# Mutating a minibinder against a PTS EIIB domain

The target was a PTS EIIB type-1 domain-containing protein from Gammaproteobacteria.

Target sequence: MVSLKSFLHHVTRPQPATTQTLTEEEREQIARLVADFGGQENIESVDACMTRLRVKVKELTRVDTEALQSEGALGVIILGQEVHAIFGKQSDALRKLLDERFRNA

Starting binder sequence: MEEKIKKIVKELAKEIGVSEEIADAVFAIVLILVEEAMKNEKYRKKEEEIARAFAKHFLRKAKKNGNGGIVVTQEEFEEMLKKV

Modelled complex:
Amino acid sequence: MVSLKSFLHHVTRPQPATTQTLTEEEREQIARLVADFGGQENIESVDACMTRLRVKVKELTRVDTEALQSEGALGVIILGQEVHAIFGKQSDALRKLLDERFRNA
Amino acid sequence: MEEKIKKIVKELAKEIGVSEEIADAVFAIVLILVEEAMKNEKYRKKEEEIARAFAKHFLRKAKKNGNGGIVVTQEEFEEMLKKV
Repeated sequence: MVSLKSFLHHVTRPQPATTQTLTEEEREQIARLVADFGGQENIESVDACMTRLRVKVKELTRVDTEALQSEGALGVIILGQEVHAIFGKQSDALRKLLDERFRNA
Repeated sequence: MEEKIKKIVKELAKEIGVSEEIADAVFAIVLILVEEAMKNEKYRKKEEEIARAFAKHFLRKAKKNGNGGIVVTQEEFEEMLKKV
């Protein structure tokens, strides 16, 4: 099992991505979310909690809050360099998906 | 804290007249903001007061916007805290 710290380290470095356990639709959804946060280069860390995604970014101006809302985000909270995105009743399912890829590989 | 905040939001959502889906979204917003507020020692004993103020604000905003998303900035968060 990969620790949270080790998993985040792998996610934040340029490397060939492997998403072998995700469906095609899930991969596309994750790719769109990454773009909405300004691309992988803009993302410093991702922390998925029960109620939201917590994404630390380098440049807030590259974050597209309108796109996040069209992805289903019911709330977008900007605190410092952290963006918290809330995805309604589907939020827990999305959190679990991202946990498996970014926290609990 | 989480269960207390959930109760507050649910109670106020019923009073204000918003759907359960909107209430759940506002609960998540309020929880995040209250947790952030509790990092400041000045506000640690005002948890319920802050939760009620934020819940009321965002439930009314959500009702006005329909299912439109809510964006909360650092400046708005800090301004709301000053009013508590």

All structures and binding changes described here were computed predictions, not experimental observations.

## The binder's second helix and edge strand

The first mutant changed the starting binder's alanine 28 to serine, glutamate 35 to glutamine and valine 71 to leucine. Predicted affinity was essentially unchanged, so the starting design remained the reference. On the binder's second helix, Ser28 kept alanine's contact with target Ile86 and added a hydrogen bond to target Thr51, while position 35 stayed out of contact. On the binder's strand, Leu71 reached target Val76 as well as Thr65. Losing the hydrogen bond from the binder's Gly69 backbone to target Gln69 may have offset these additions.

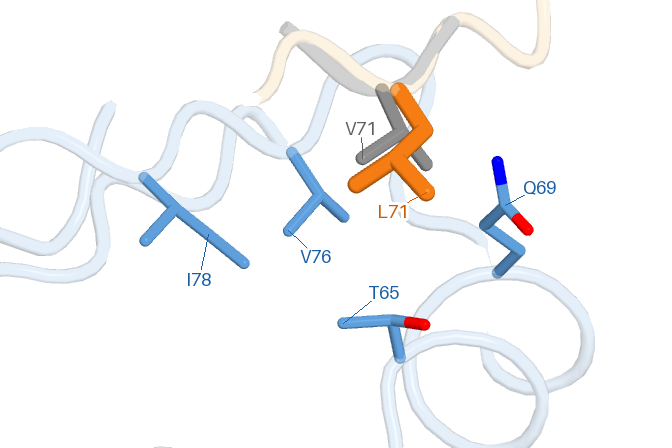
Valine 71 to leucine near target Thr65, Gln69, Val76 and Ile78, with the old side chain gray, the new one orange and target residues blue. Each close-up shows one of several predicted models, with close polar atoms joined by dashes; some don't hold up in repeat predictions, and the text doesn't count them.

Mutating alanine 25 to leucine, isoleucine 32 to glutamine, glycine 69 to leucine and isoleucine 70 to tyrosine lowered predicted affinity. Ile32 had lain against target Arg52, Ile77, His84 and Ile86. Glutamine hydrogen-bonded to the arginine and histidine but left Ile86, perhaps a poor exchange for hydrophobic burial. Leu25 and Leu69 touched more of the target, Tyr70 preserved the strand's backbone bonds, and binder Glu35 gained a salt bridge to target Arg54, yet none of this sufficed.

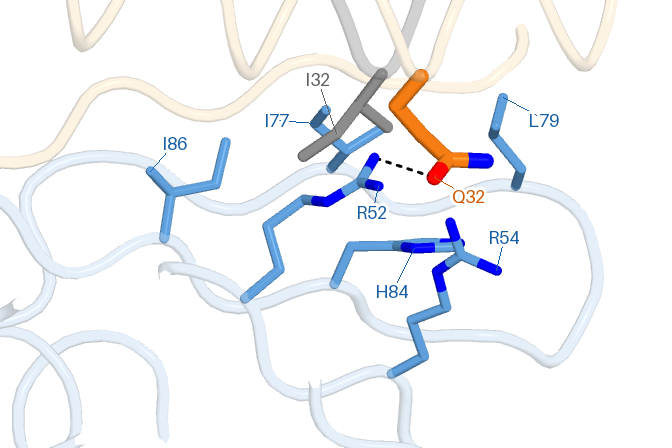
Isoleucine 32 to glutamine, with target Arg52, Arg54, Ile77, His84 and Ile86.

Alanine 28 to glutamine, isoleucine 29 to methionine and isoleucine 70 to valine were together computed to be neutral. Gln28 extended to target Thr51, and Met29 added target Gly75 to isoleucine's contacts with Ile77 and Ile86. Val70 still paired with target Leu74 and Val76, through backbone hydrogen bonds that need no particular side chain.

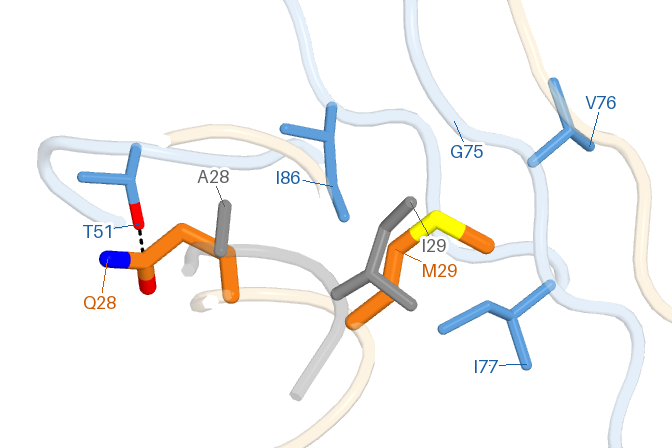
Isoleucine 29 to methionine and alanine 28 to glutamine, with target Thr51, Gly75, Ile77 and Ile86.

## Around target Ile77 and Leu79

The next mutant combined isoleucine 32 to proline, glutamate 36 to aspartate, isoleucine 70 to leucine and glutamine 74 to phenylalanine. It was expected to be a much weaker binder, and its placement on the target was uncertain. Proline lacks the amide hydrogen a helix needs and may have distorted the second helix. Phenylalanine's side chain also could not replace the hydrogen bond from binder Gln74 to the backbone of target Gly80.

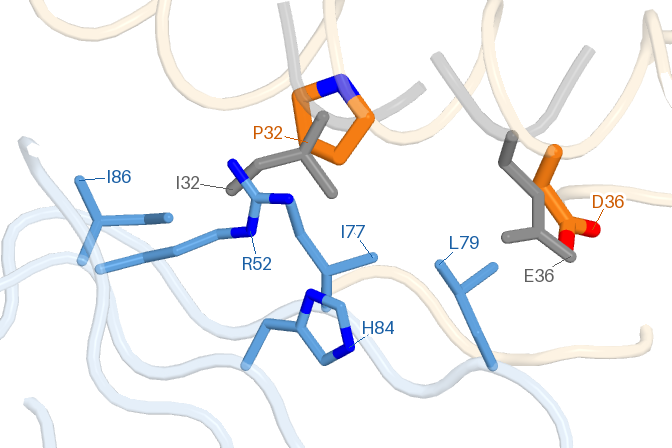
Isoleucine 32 to proline and glutamate 36 to aspartate, with target Arg52, Ile77, Leu79, His84 and Ile86.

Predicted affinity was far lower with aspartate 24 to isoleucine, isoleucine 29 to leucine, valine 72 to leucine and glutamine 74 to isoleucine. No reliable complex emerged, so only the old contacts offered clues. Binder Val72 had paired with the backbone of target Val76 and Ile78 and, like Ile29, rested on target Ile77. Leucines may have fitted that shared surface poorly, and Gln74's polar tip was again gone.

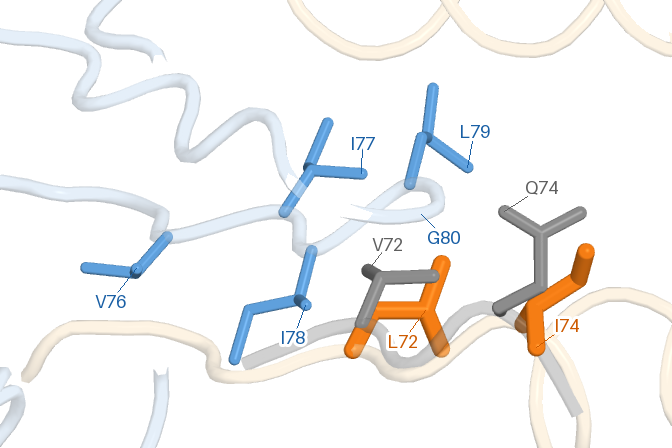
Valine 72 to leucine and glutamine 74 to isoleucine, with target Val76 through Gly80.

Changing glutamate 21 to aspartate, leucine 33 to tryptophan, glutamine 74 to tyrosine and phenylalanine 77 to methionine was computed to be strongly unfavorable, with the binding geometry left in doubt. Binder Leu33, Gln74 and Phe77 had all surrounded target Leu79. Replacing them at once, two with bulky rings, plausibly spoiled that enclosure.

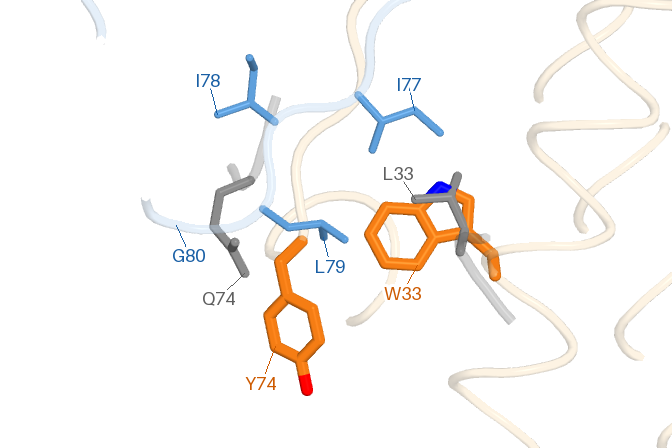
Glutamine 74 to tyrosine and leucine 33 to tryptophan, with target Ile77 through Gly80.

With alanine 28 to proline, glutamate 35 to alanine and glutamine 74 to arginine, the mutant was expected to be a weaker binder. Pro28 still touched target Ile86, although it may have strained the helix. Arg74 only grazed target Ile78, Leu79 and Gly80, without glutamine's hydrogen bonds, and binder Phe77 slipped off Leu79. This end of the interface appeared to have loosened.

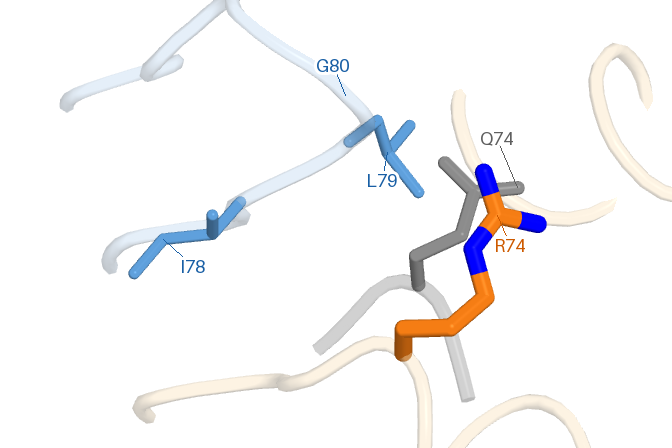
Glutamine 74 to arginine, with target Ile78, Leu79 and Gly80.

Isoleucine 32 to tryptophan, leucine 33 to isoleucine, isoleucine 70 to valine and phenylalanine 77 to tryptophan gave a far lower predicted affinity. Trp32 reached target Leu79 but gave up Ile77 and Ile86, suggesting that the ring was too large for isoleucine's site. Ile33 lost leucine's contact with target Leu79, while Trp77 stayed against it and Val70 kept its backbone pairing.

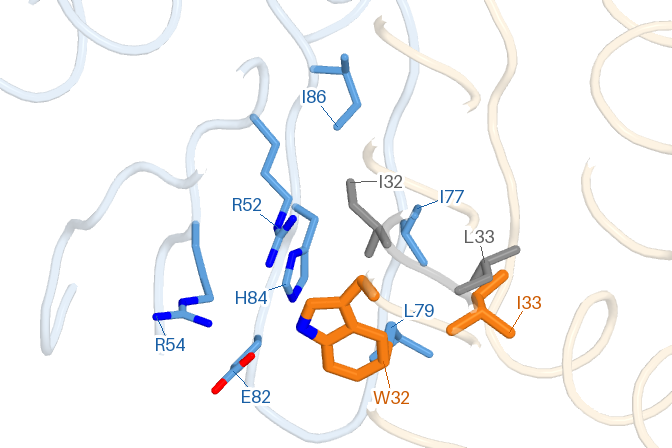
Isoleucine 32 to tryptophan and leucine 33 to isoleucine, with target Arg52, Ile77, Leu79, His84 and Ile86.

## Around target Gln69 and Leu74

Alanine 28 to glutamine, glutamate 35 to aspartate and glycine 69 to lysine left predicted affinity about level. Gln28 hydrogen-bonded to target Thr51, and Asp35 made no lasting contact. In the binder's loop, Lys69 lay against target Gln69 and bonded to its backbone, replacing the bond made by glycine's own backbone. These polar contacts may have gained little over bonding to water.

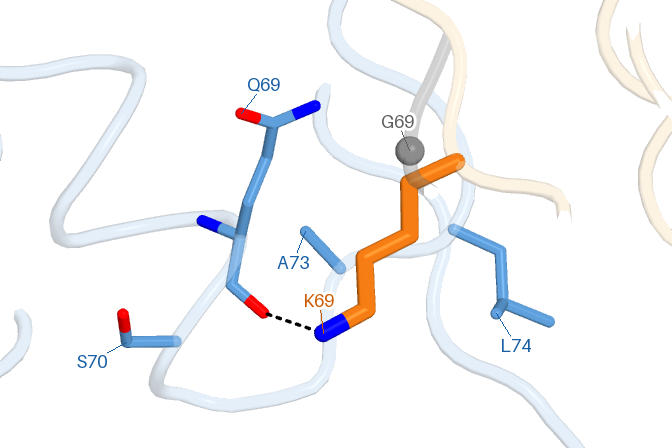
Glycine 69 to lysine, with target Gln69, Ser70, Ala73 and Leu74.

A mutant carrying alanine 25 to proline, leucine 31 to methionine, leucine 33 to tyrosine and glutamate 36 to lysine was expected to be a much weaker binder. Its position on the target could not be settled. Ala25 had sat against target Leu74, and proline there may have bent the helix. Leu33 and Glu36, both in contact with target Leu79, were replaced too, so the cause remained open.

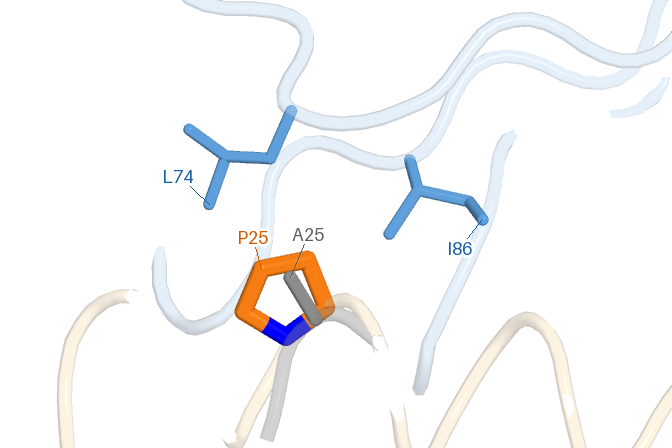
Alanine 25 to proline, with target Leu74 and Ile86.

Lysine 10 to phenylalanine, isoleucine 22 to methionine, glycine 68 to lysine and isoleucine 70 to valine raised predicted affinity, and this mutant became the reference. Met22 reached target Leu74, which isoleucine had not, plausibly because its longer, flexible side chain could cover that hydrophobic surface. Lys68 brushed target Gln69 and Ala73, Val70 kept the strand pairing, and Phe10 stayed off the target. Binder Gly69 lost its hydrogen bond. No single mutation could be credited.

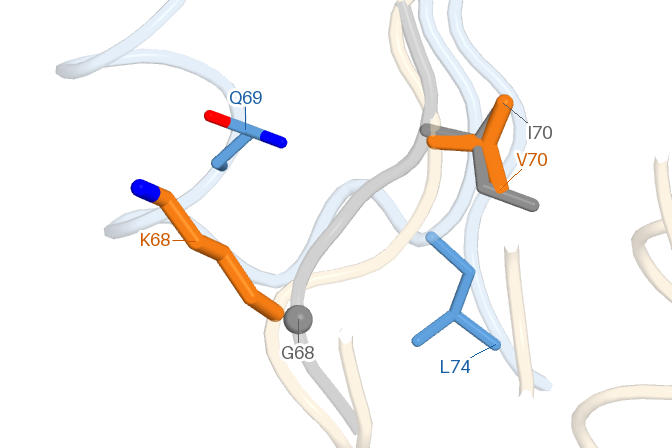
Isoleucine 70 to valine and glycine 68 to lysine, with target Gln69 and Leu74.

On the new reference, alanine 25 to glutamine, lysine 68 to arginine, valine 72 to alanine and phenylalanine 77 to arginine were computed to be highly unfavorable. Gln25, Ala72 and Arg77 kept their predecessors' partners, while Arg68 lost contact. However, binder Glu21 and Met22 came away from target Leu74, and binder Leu33 from target Leu79. Smaller or more polar side chains against hydrophobic residues may have unseated the helix.

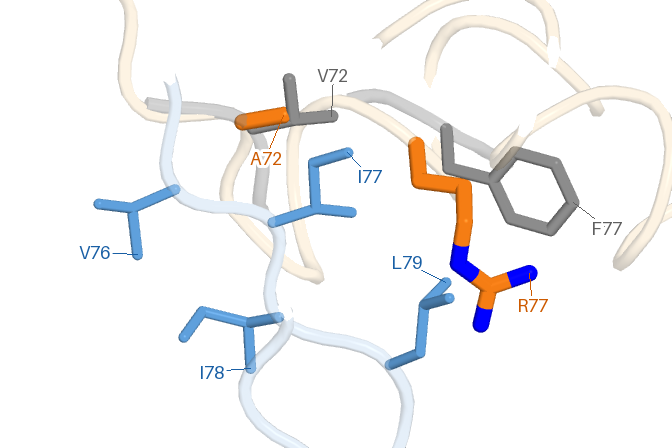
Valine 72 to alanine and phenylalanine 77 to arginine, with target Val76 through Leu79.

Predicted affinity was also much lower after glutamate 2 to phenylalanine, glutamate 21 to glutamine, isoleucine 29 to tyrosine and glutamate 36 to glutamine. Phe2 skimmed target Met50, and Gln36 stayed on target Leu79. Tyr29 added target Gly75, but binder Gln21 and Met22 left target Leu74, and Val70 lost its backbone bond to it. Methionine had been tolerated at position 29, so the rigid ring may have wedged the surfaces apart.

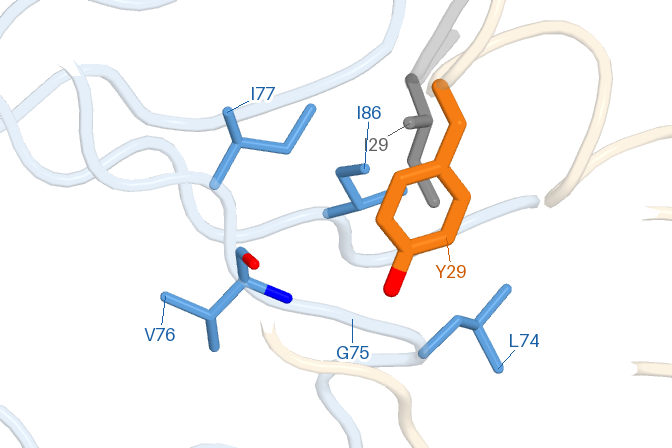
Isoleucine 29 to tyrosine, with target Leu74 through Ile77 and Ile86.

Glutamate 2 to phenylalanine, methionine 22 to isoleucine and glycine 69 to aspartate produced what was expected to be a weaker binder. Phe2 made no lasting contact, and Asp69 only brushed target Gln69. The restored Ile22 did not reach target Leu74, binder Glu21 left it too, and Val70's backbone bond moved from Leu74 to target Gln69. This supported a role for methionine without isolating it.

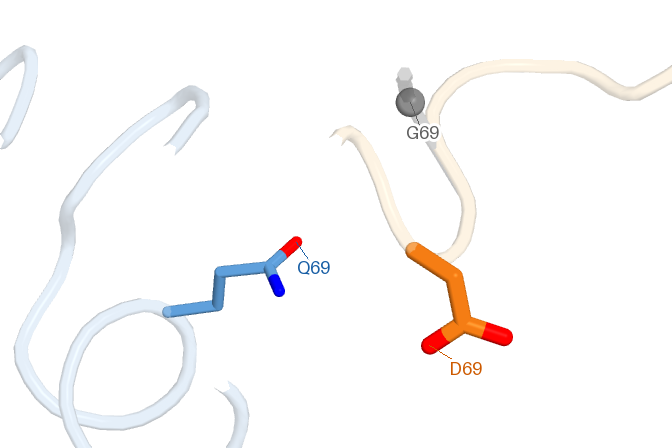
Glycine 69 to aspartate beside target Gln69, with the old binder superimposed on the new pose.

## Along the face of the second helix

Methionine 1 to serine, alanine 28 to glutamine and lysine 83 to glutamine were computed to be favorable, and the mutant became the reference. Gln28 stayed on target Ile86 and hydrogen-bonded to target Thr51, a pairing suited to its nonpolar stem and polar tip. Positions 1 and 83 lay outside the interface. Gln28 had already appeared in neutral mutants, so this bond did not fully explain the gain.

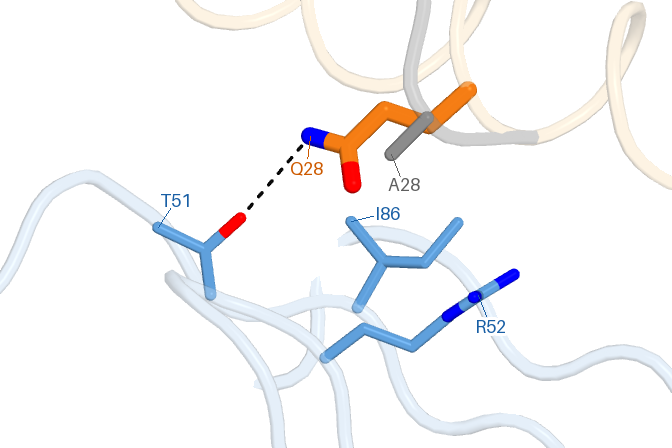
Alanine 28 to glutamine, with target Thr51, Arg52 and Ile86.

Against that reference, glutamate 21 to arginine, isoleucine 32 to glutamine and glutamine 74 to phenylalanine sharply lowered predicted affinity. Arg21 stayed on target Leu74, but Gln32 lost target Arg52 and formed no hydrogen bonds. Phe74 kept the backbone pairing with target Ile78 while losing the bond to Gly80. Binder Met22 also left target Leu74, and Lys68 and Val71 stopped packing against target Gln69, suggesting a broadly looser fit.

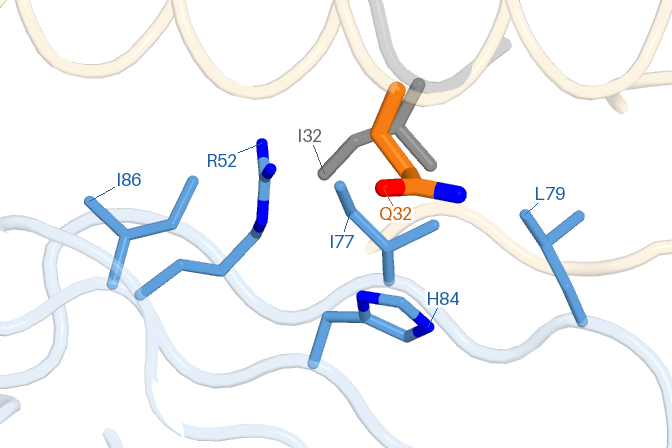
Isoleucine 32 to glutamine, with target Arg52, Ile77, Leu79, His84 and Ile86.

Glutamate 21 to histidine, methionine 22 to glutamine, glutamate 36 to aspartate and threonine 73 to aspartate were computed to be unfavorable. His21, Asp36 and Asp73 retained their respective contacts with target Leu74, Leu79 and, faintly, Ile78. Gln22 lost Leu74 despite being about as long as methionine, which suggested that this contact needed a nonpolar side chain as well as reach.

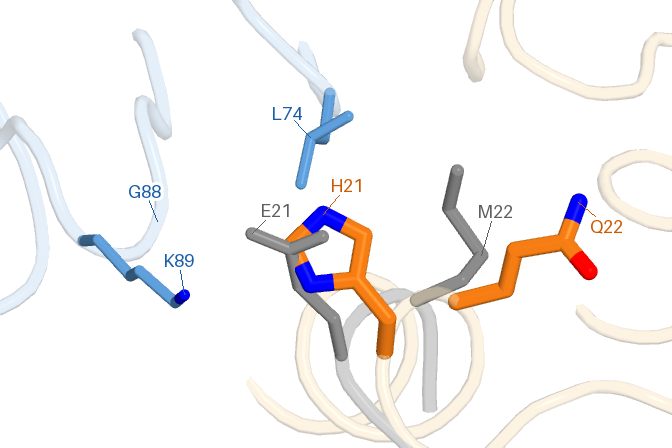
Glutamate 21 to histidine and methionine 22 to glutamine, with target Leu74, Gly88 and Lys89.

## The interface as a whole

The best design was the last reference, carrying Ser1, Phe10, Met22, Gln28, Lys68, Val70 and Gln83. Its interface was modelled with confidence, and its predicted affinity was far higher than the starting design's.

Final binder sequence: SEEKIKKIVFELAKEIGVSEEMADAVFQIVLILVEEAMKNEKYRKKEEEIARAFAKHFLRKAKKNGNKGVVVTQEEFEEMLKQV

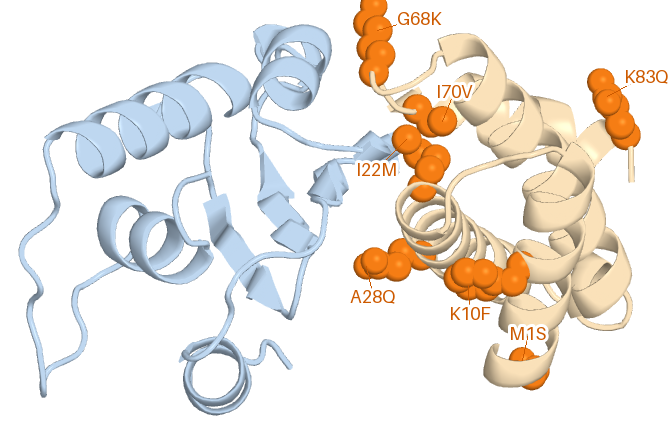
The final complex, with the target pale blue, the binder pale orange and side chains that differ from the start as orange spheres.

Because mutations came in groups, preferences at single positions remained inferences. The predictions favored a binder whose Val70, Val72 and Gln74 paired their backbones with target Leu74, Val76 and Ile78. Glutamine at position 74 also bonded to target Gly80, and every mutant that replaced it had lower predicted affinity.

Beside that pairing, the predictions favored closely fitted, mostly nonpolar side chains: binder Met22 and the small Ala25, with Glu21 alongside, on target Leu74; Ile29, Ile32 and Val72 on target Ile77; and Leu33, Phe77 and Glu36 around target Leu79. Polar side chains suited the edges, with binder Gln28 at target Thr51 and Lys68 at target Gln69, while positions 35 and 71 tolerated modest changes.

The predictions argued against prolines in the second helix, large rings at binder positions 29, 32 and 33, polar replacements at 22, 32 and 77, and any change that disturbed the backbone pairing with the target's strand.